# Fitting a minibinder to a MarR family regulator

Our target is a MarR family transcriptional regulator from Micrococcaceae. The site is a helical surface that mixes nonpolar, polar and charged side chains.

Here is the target: MTASDYQQLVVLLQEFSQATDRYVESTGAQFGTHRTDMNALSIIMKYQQRGALPSPKDLSHELQLSSPATTAMLDRLARLGMIERLRSDQDRRVIRISPTDKARLKGRQMFMPLGMKMMEVIGTYNDQELQIVTRFMNDAIAGVDAARQEAVTQSPANPSNPPAGTSINR

And here is our starting minibinder, 69 residues long: DDPADIVNKAPPTPEGVRTIMNTVLKLIKELEAGGYSEEEYEARYFMIQDLMFVLLQKGIAAQAREAQQ

Modelled complex:
């Protein structure tokens, strides 16, 4: 692999991210859904697919939002009929966020065309090629996550954790 | 040969996931080839949507089983 091949892969990863962003932006505009709302709903759906429901604190961490910003977002999503807050039978102080049928339907409608095109793309590759691509994508995702974690923990002033006595939009 | 039956019976294993993927791909290609009434197109579109969701869930379950081995 040459330096040119390395640069092409890095550029392609960025271009793929930007292409998916353009899709989300234009689909959100078509269906009247904002980027922040779609990001939150995507995370909620991911938890549900794993048999779980996130708490507001889980969403605050996943979205990198302060507690007040998370509450405002959830209030807006609830007003739009996209989520509901469920209290635990075991502990009424525990709140879980569940997507509504409206949210699931809208999410499917918005992402179905992308999913179909991606299935067609994937279908042009054999199993061996897909195993290599899958390993690369998993390693790339893990690498991005590790880099983010190291940047957060290695900064002396830690820009994402302000000094003691100051806290804005957590 | 009902696509939904094939997909629902497929186990959450790498081979089962491949079976689901091939079934869904066939349906997508058939839908894109066209020749359906608006009603038939819509019914097939929603069936594909439901089966892609099953594919996602069984793929996640297959990954979880591999991680536990």
């Amino acid at each position: 692999m040459t330096a040119s091949d390395y640069q092409q892969l890095v550029v392609l990863l960025q271009e793929f991210s930007q292409a998916t962003d353009r899709y989300v932006e234009s689909t959100g505009a078509q269906f009247g859904t904002h980027r922040t709302d779609m990001n939150a709903l995507s995370i909620i759906m991911k938890y549900q697919q794993r048999g779980a429901l996130p708490s507001p604190k889980d969403l605050s961490h996943e979205l990198q939002l302060s507690s007040p910003a998370t509450t405002a977002m959830l209030d807006r999503l609830a007003r739009l009929g996209m989520i509901e807050r469920l209290r635990s039978d075991q502990d009424r102080r525990v709140i879980r966020i569940s997507p509504t049928d409206k949210a699931r339907l809208k999410g499917r409608q918005m992402f179905m065309p992308l999913g179909m095109k991606m299935m067609e793309v994937i279908g042009t590759y054999n199993d061996q090629e897909l195993q290599i691509v899958t390993r690369f994508m998993n390693d790339a995702i893990a690498g991005v996550d590790a880099a983010r974690q190291e940047a957060v923990t290695q900064s002396p002033a830690n820009p994402s954790n302000p000094p003691a006595g100051t806290s804005i939009n957590r | 040969d009902d696509p939904a039956d094939i997909v629902n019976k497929a186990p959450p294993t790498p081979e089962g996931v491949r079976t689901i993927m091939n079934t869904v791909l066939k349906l997508i290609k058939e839908l894109e080839a066209g020749g359906y009434s608006e009603e038939e197109y819509e019914a097939r579109y929603f069936m594909i949507q439901d089966l892609m969701f099953v594919l996602l869930q069984k793929g996640i379950a297959a990954q979880a089983r591999e991680a536990q081995q």

All the structures and binding outcomes here come from computation, not measurement. We compare each design with the current lead, the best variant so far, and every mutation is in the binder.

## Ile48Glu

We begin on the binder's third helix, replacing Ile48 with glutamate. The starting design cannot be placed reliably on the target, so the isoleucine's contacts are unknown. Introduced into this binder, Ile48Glu is predicted to impair binding. The mutant's placement is also uncertain, so contacts offer no explanation. We keep the start.

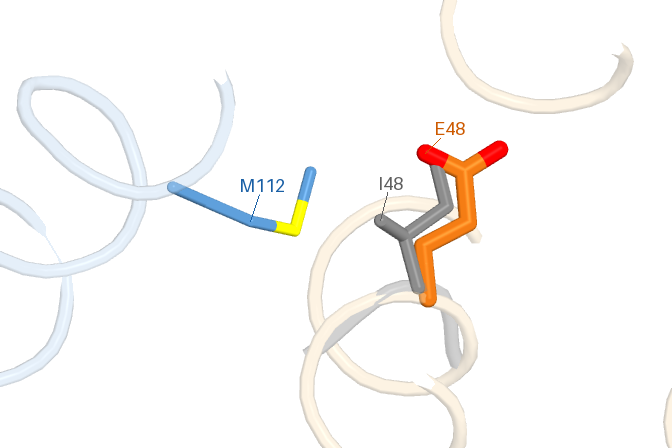
Ile48Glu near target Met112, with the old binder laid onto the new pose, the old side chain gray, the new one orange and the target blue. Throughout, dashed lines are the polar contacts of just the one model drawn; the text goes by what most predictions agree on, which may be fewer bonds.

## Gln49Tyr/Leu56Met/Ile60Phe

These mutations also lie on helix 3, again without known prior contacts. According to the prediction, this variant binds better than the start, and it becomes the current lead.

Now a pose emerges. Binder Tyr49 lies against target Arg108 and Met112, and Phe60 against target Arg50, while Met56 finds no consistent partner. Aromatic rings plausibly suit these long side chains, though we cannot credit any single mutation.

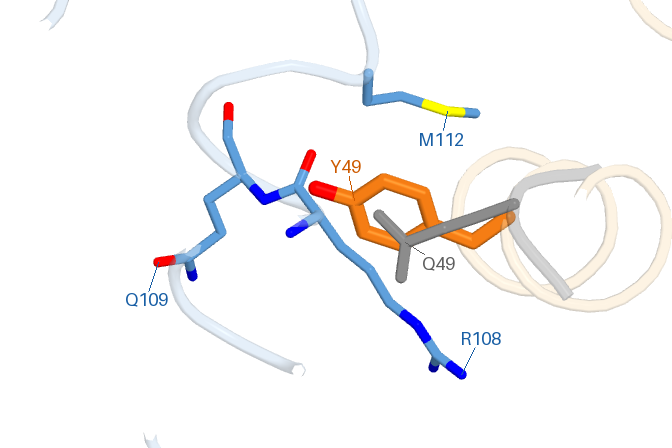
Gln49Tyr beside target Arg108, Gln109 and Met112.

## Phe46Glu

Phe46, on helix 3, makes no lasting contact with the target. Honestly, the Phe46Glu mutant looks like an improvement in the prediction, and we carry it forward. The glutamate rests against target Arg108 and forms a salt bridge with it, while binder Gln57 picks up target Gln49. Pairing opposite charges is the likely benefit.

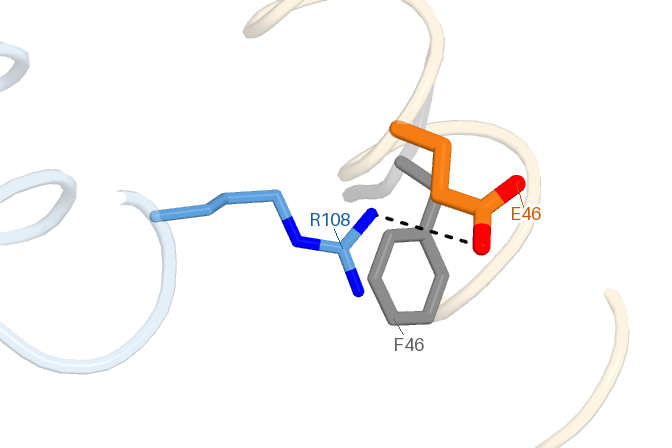
Phe46Glu beside target Arg108.

## Phe60Ile

Binder Phe60, which touches target Gln49 and Arg50, returns to isoleucine. Note that Phe60Ile leaves predicted affinity about as it is. Isoleucine keeps neither contact, which suggests that the ring contributes little here. The current lead stays, with Phe60.

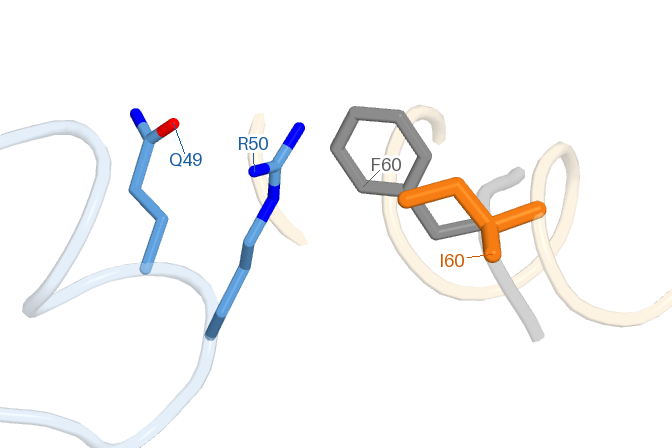
Phe60Ile beside target Gln49 and Arg50.

## Met21Phe

Over on helix 2, Met21 leans on target Met119. We alter the binder by Met21Phe, and its modelled grip tightens greatly, making this the current lead.

The ring covers target Met119, Ile122 and Gly123, although binder Leu25 loses touch with that methionine. Glycine has no side chain, so it probably leaves a hollow on the helix that a broad ring can fill.

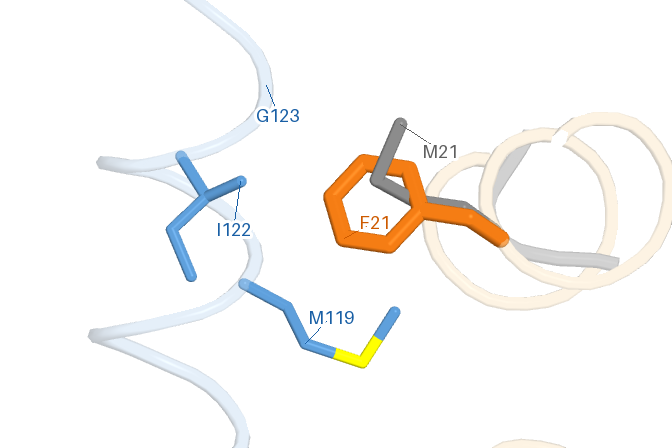
Met21Phe beside target Met119, Ile122 and Gly123.

## Val24Tyr

Here we examine Val24Tyr, one turn along, where valine also touches target Met119. Predicted binding is sharply diminished, and we keep valine. No reliable pose remains; perhaps tyrosine is too large for the space.

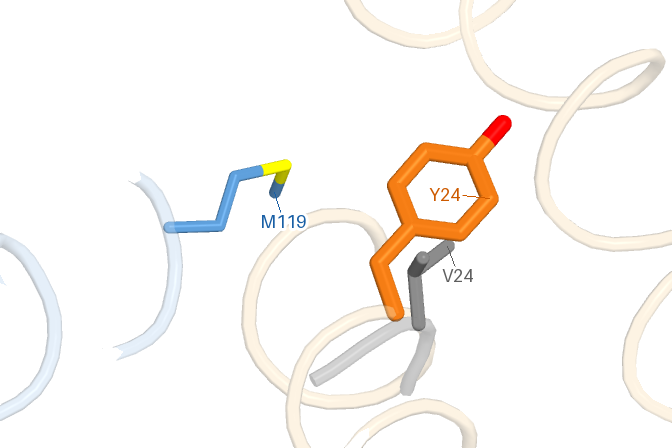
Val24Tyr beside target Met119.

## Leu25Ile

Next door, Leu25 rests against target Glu120. When introduced into this binder, Leu25Ile impairs computed binding, so leucine stays. Isoleucine contacts target Met119 instead. Both are nonpolar and equal in size, so branching closer to the backbone may be what fits less well.

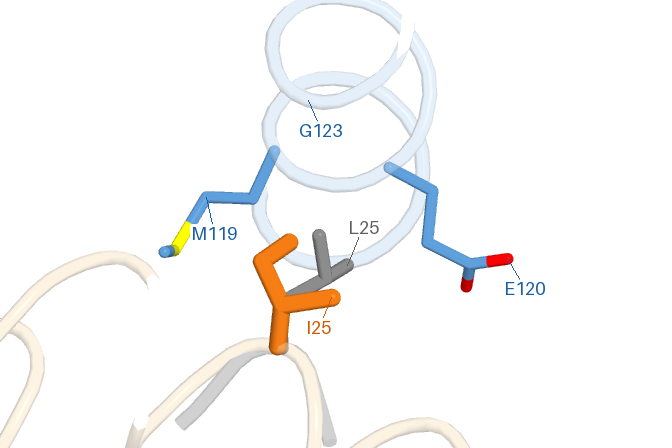
Leu25Ile beside target Met119, Glu120 and Gly123.

## Arg18Gly/Glu46Phe/Phe60Arg

Arg18, on helix 2, forms a salt bridge with target Asp127; Glu46 pairs with target Arg108; and Phe60 touches target Gln49 and Arg50. The prediction has this variant binding worse than the current lead, which we retain.

Gly18 loses contact, Phe46 only packs against target Arg108, and Arg60 hydrogen-bonds to target Gln49. Binder Glu42 and Tyr45 also let go of target Arg108, and Phe53 of target Gln48. Lost salt bridges are a plausible cause, consistent with our earlier comparison at position 46.

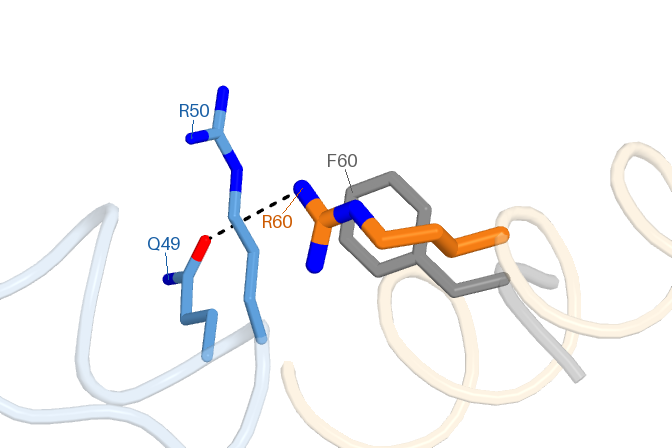
Phe60Arg beside target Gln49 and Arg50.

## Tyr49Glu

Binder Tyr49 lies across target Arg108 and Met112. Frankly, the Tyr49Glu mutant looks like a step backward in predicted binding, and we keep tyrosine.

Glutamate touches the same partners and even adds a salt bridge to the arginine. But Glu46 stops packing against target Arg108, and Phe53 against target Gln48. Apparently another charge pair cannot replace the ring and the packing around it.

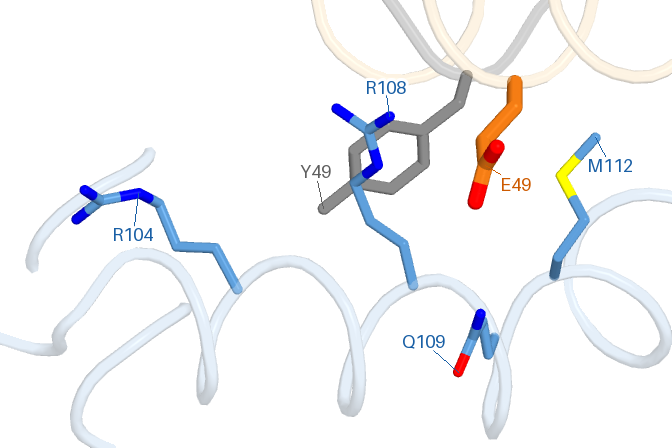
Tyr49Glu beside target Arg104, Arg108, Gln109 and Met112.

## Phe21Tyr/Glu46Asp

Phe21 covers target Met119, Ile122 and Gly123, while Glu46 lies along its partner, target Arg108. Note that these mutations together weaken predicted affinity, so neither is kept.

Tyr21 retains the ring's contacts and adds hydrogen bonds to the backbone of target Met119 and Gly123. The shorter Asp46 keeps the salt bridge but loses the packing. That loss, or the cost of burying a hydroxyl, could be responsible.

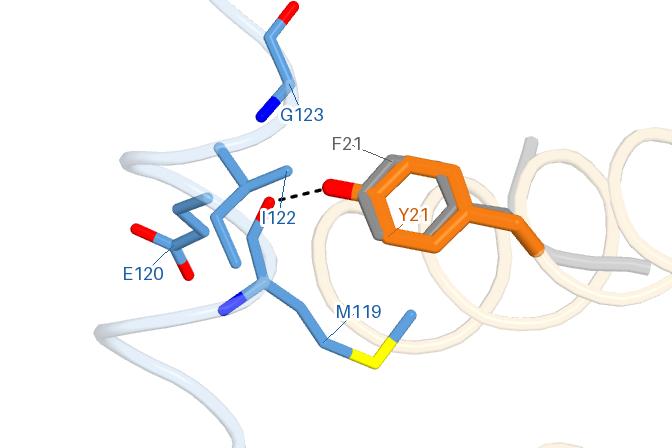
Phe21Tyr beside target Met119, Glu120, Ile122 and Gly123.

## Phe53Asp/Leu55Phe

On helix 3, Phe53 touches target Gln48 and Gln49, and Leu55 touches target Met119. We alter both, and the binder's predicted grip tightens. This becomes the current lead.

Asp53 hydrogen-bonds to target Gln49, and Phe55 sits against target Met119. A polar partner for glutamine and a larger nonpolar surface for methionine both make sense, but we cannot separate their effects.

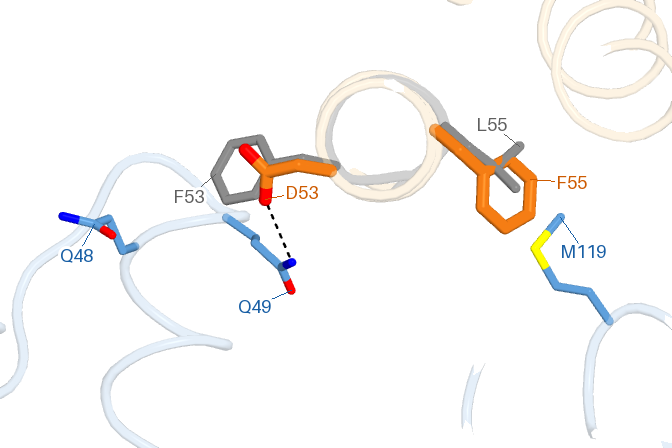
Phe53Asp/Leu55Phe beside target Gln48, Gln49 and Met119.

## Ala43Asp/Tyr49Glu

Here we examine another helix 3 pair. Ala43 has no regular partner, while Tyr49, still against target Arg108 and Met112, now also hydrogen-bonds to the backbone of target Arg104. Computed binding is diminished by the mutations, and we drop them.

Asp43 stays out of contact. Glu49 keeps the packing and, along with binder Asp50 and Asp53, forms salt bridges with target Arg108. Asp53 gives up target Gln49, and Ile48 shifts from target Met112 to Met116. Again, added charge seems a poor substitute for tyrosine.

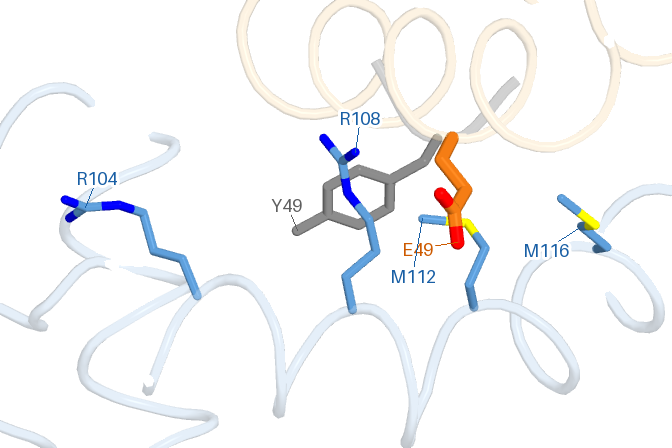
Tyr49Glu beside target Arg104, Arg108, Met112 and Met116.

## Phe21Ile/Leu25Met/Ile28Asp

Along helix 2, Phe21 covers the patch around target Gly123, Leu25 touches target Glu120, and Ile28 meets target Met116, Met119 and Glu120. Introduced together, these mutations are predicted to impair binding severely, so we discard them. The binder can no longer be placed reliably. Losing the ring and putting an acid beside methionines and a glutamate are both suspects.

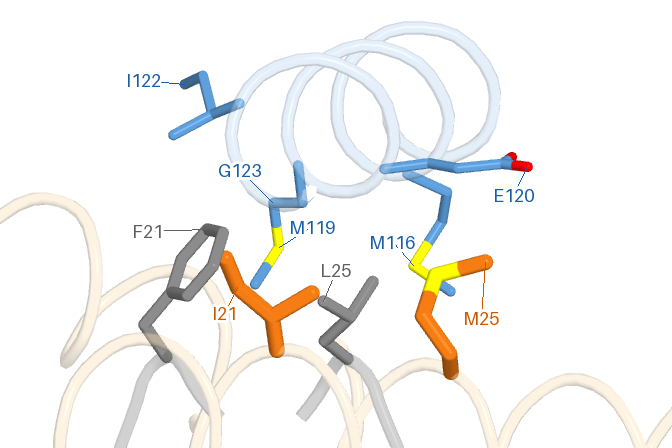
Phe21Ile/Leu25Met beside target Met116, Met119, Glu120, Ile122 and Gly123.

## Glu32Asp/Tyr49Lys/Met56Arg

Glu32, on helix 2, pairs with target Lys117 near target Glu120. Tyr49 engages target Arg104, Arg108 and Met112, and Met56 now touches target Gln49. According to the prediction, this variant binds far worse than the current lead, which stands.

Asp32 loses the salt bridge but stays near the negative glutamate. Lys49 keeps the packing but brings positive charge to target Arg108, and Arg56 only grazes target Gln49. Binder Asp53 loses its hydrogen bond, and Phe60 leaves target Arg50. Repulsion between like charges probably contributes.

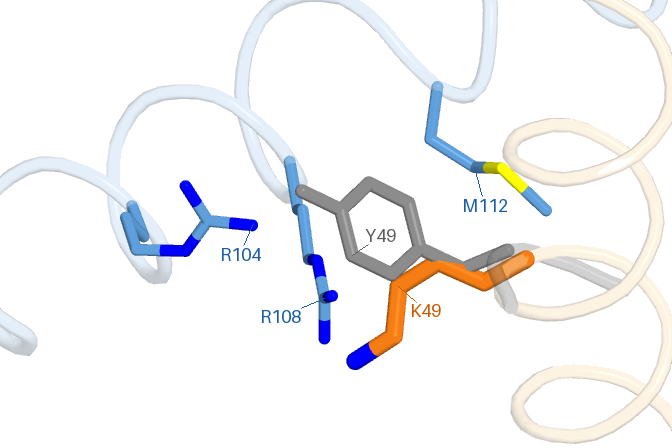
Tyr49Lys beside target Arg104, Arg108 and Met112.

## Phe21Pro/Glu46Lys

We return to Phe21, over target Met119, Ile122 and Gly123, and Glu46, paired with target Arg108. Honestly, this mutant looks like a large step backward in the model, and we set it aside. Without a dependable pose we can only infer why: proline tends to disrupt helices, and lysine could repel the arginine.

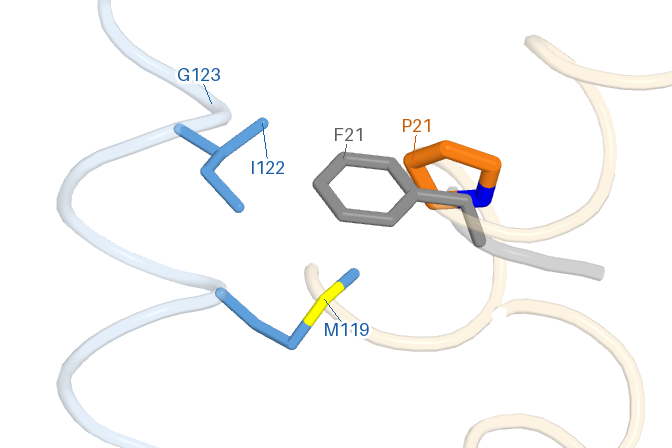
Phe21Pro beside target Met119, Ile122 and Gly123.

## Glu46Gln/Met56Ser/Phe60Trp

Glu46 holds target Arg108, Met56 touches target Gln49, and Phe60 spans target Gln49 and Arg50. Note that this combination weakens expected affinity, leaving the current lead in place.

Gln46 disengages, Ser56 scarcely reaches target Gln49, and Trp60 keeps only target Arg50. Binder Phe55 also leaves target Met119. The missing salt bridge is one likely cause, though it is not isolated here.

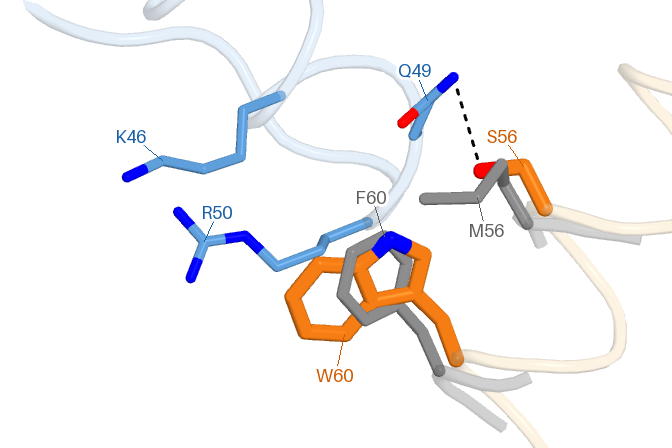
Met56Ser/Phe60Trp beside target Lys46, Gln49 and Arg50.

## Met21Phe/Phe46Glu/Gln49Tyr/Phe53Asp/Leu55Phe/Leu56Met/Ile60Phe

The best design overall carries these mutations. It is predicted to bind far better than the start, with a confidently modelled interface.

Its sequence is: DDPADIVNKAPPTPEGVRTIFNTVLKLIKELEAGGYSEEEYEARYEMIYDLMDVFMQKGFAAQAREAQQ

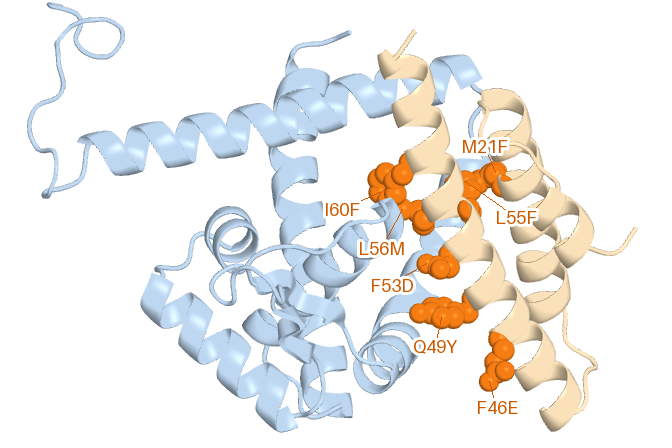
The whole final complex, with the target pale blue, the binder pale orange and side chains that differ from the start as orange spheres.

So what does this target want? On binder helix 2, the predictions favor a nonpolar face against the target stretch from Met116 to Gly123: phenylalanine at 21, compact valine at 24 and leucine at 25. Binder Ile28, Met52 and Phe55 join that packing, and Arg18 and Glu32 flank it with salt bridges, though none of these is varied alone.

On binder helix 3, they favor glutamate at 46 for target Arg108, and tyrosine at 49 across target Arg108 and Met112. Aspartate at 53 is favored in company with Phe55, while position 60 accepts phenylalanine or isoleucine about equally.

They argue against tyrosine at binder position 24, isoleucine at 25, and glutamate at 48 or 49. Less directly, the combined mutations warn against proline or acid in the nonpolar face, and positive charge beside target Arg108. In short, the predictions favor salt bridges that add to good packing over those that replace it.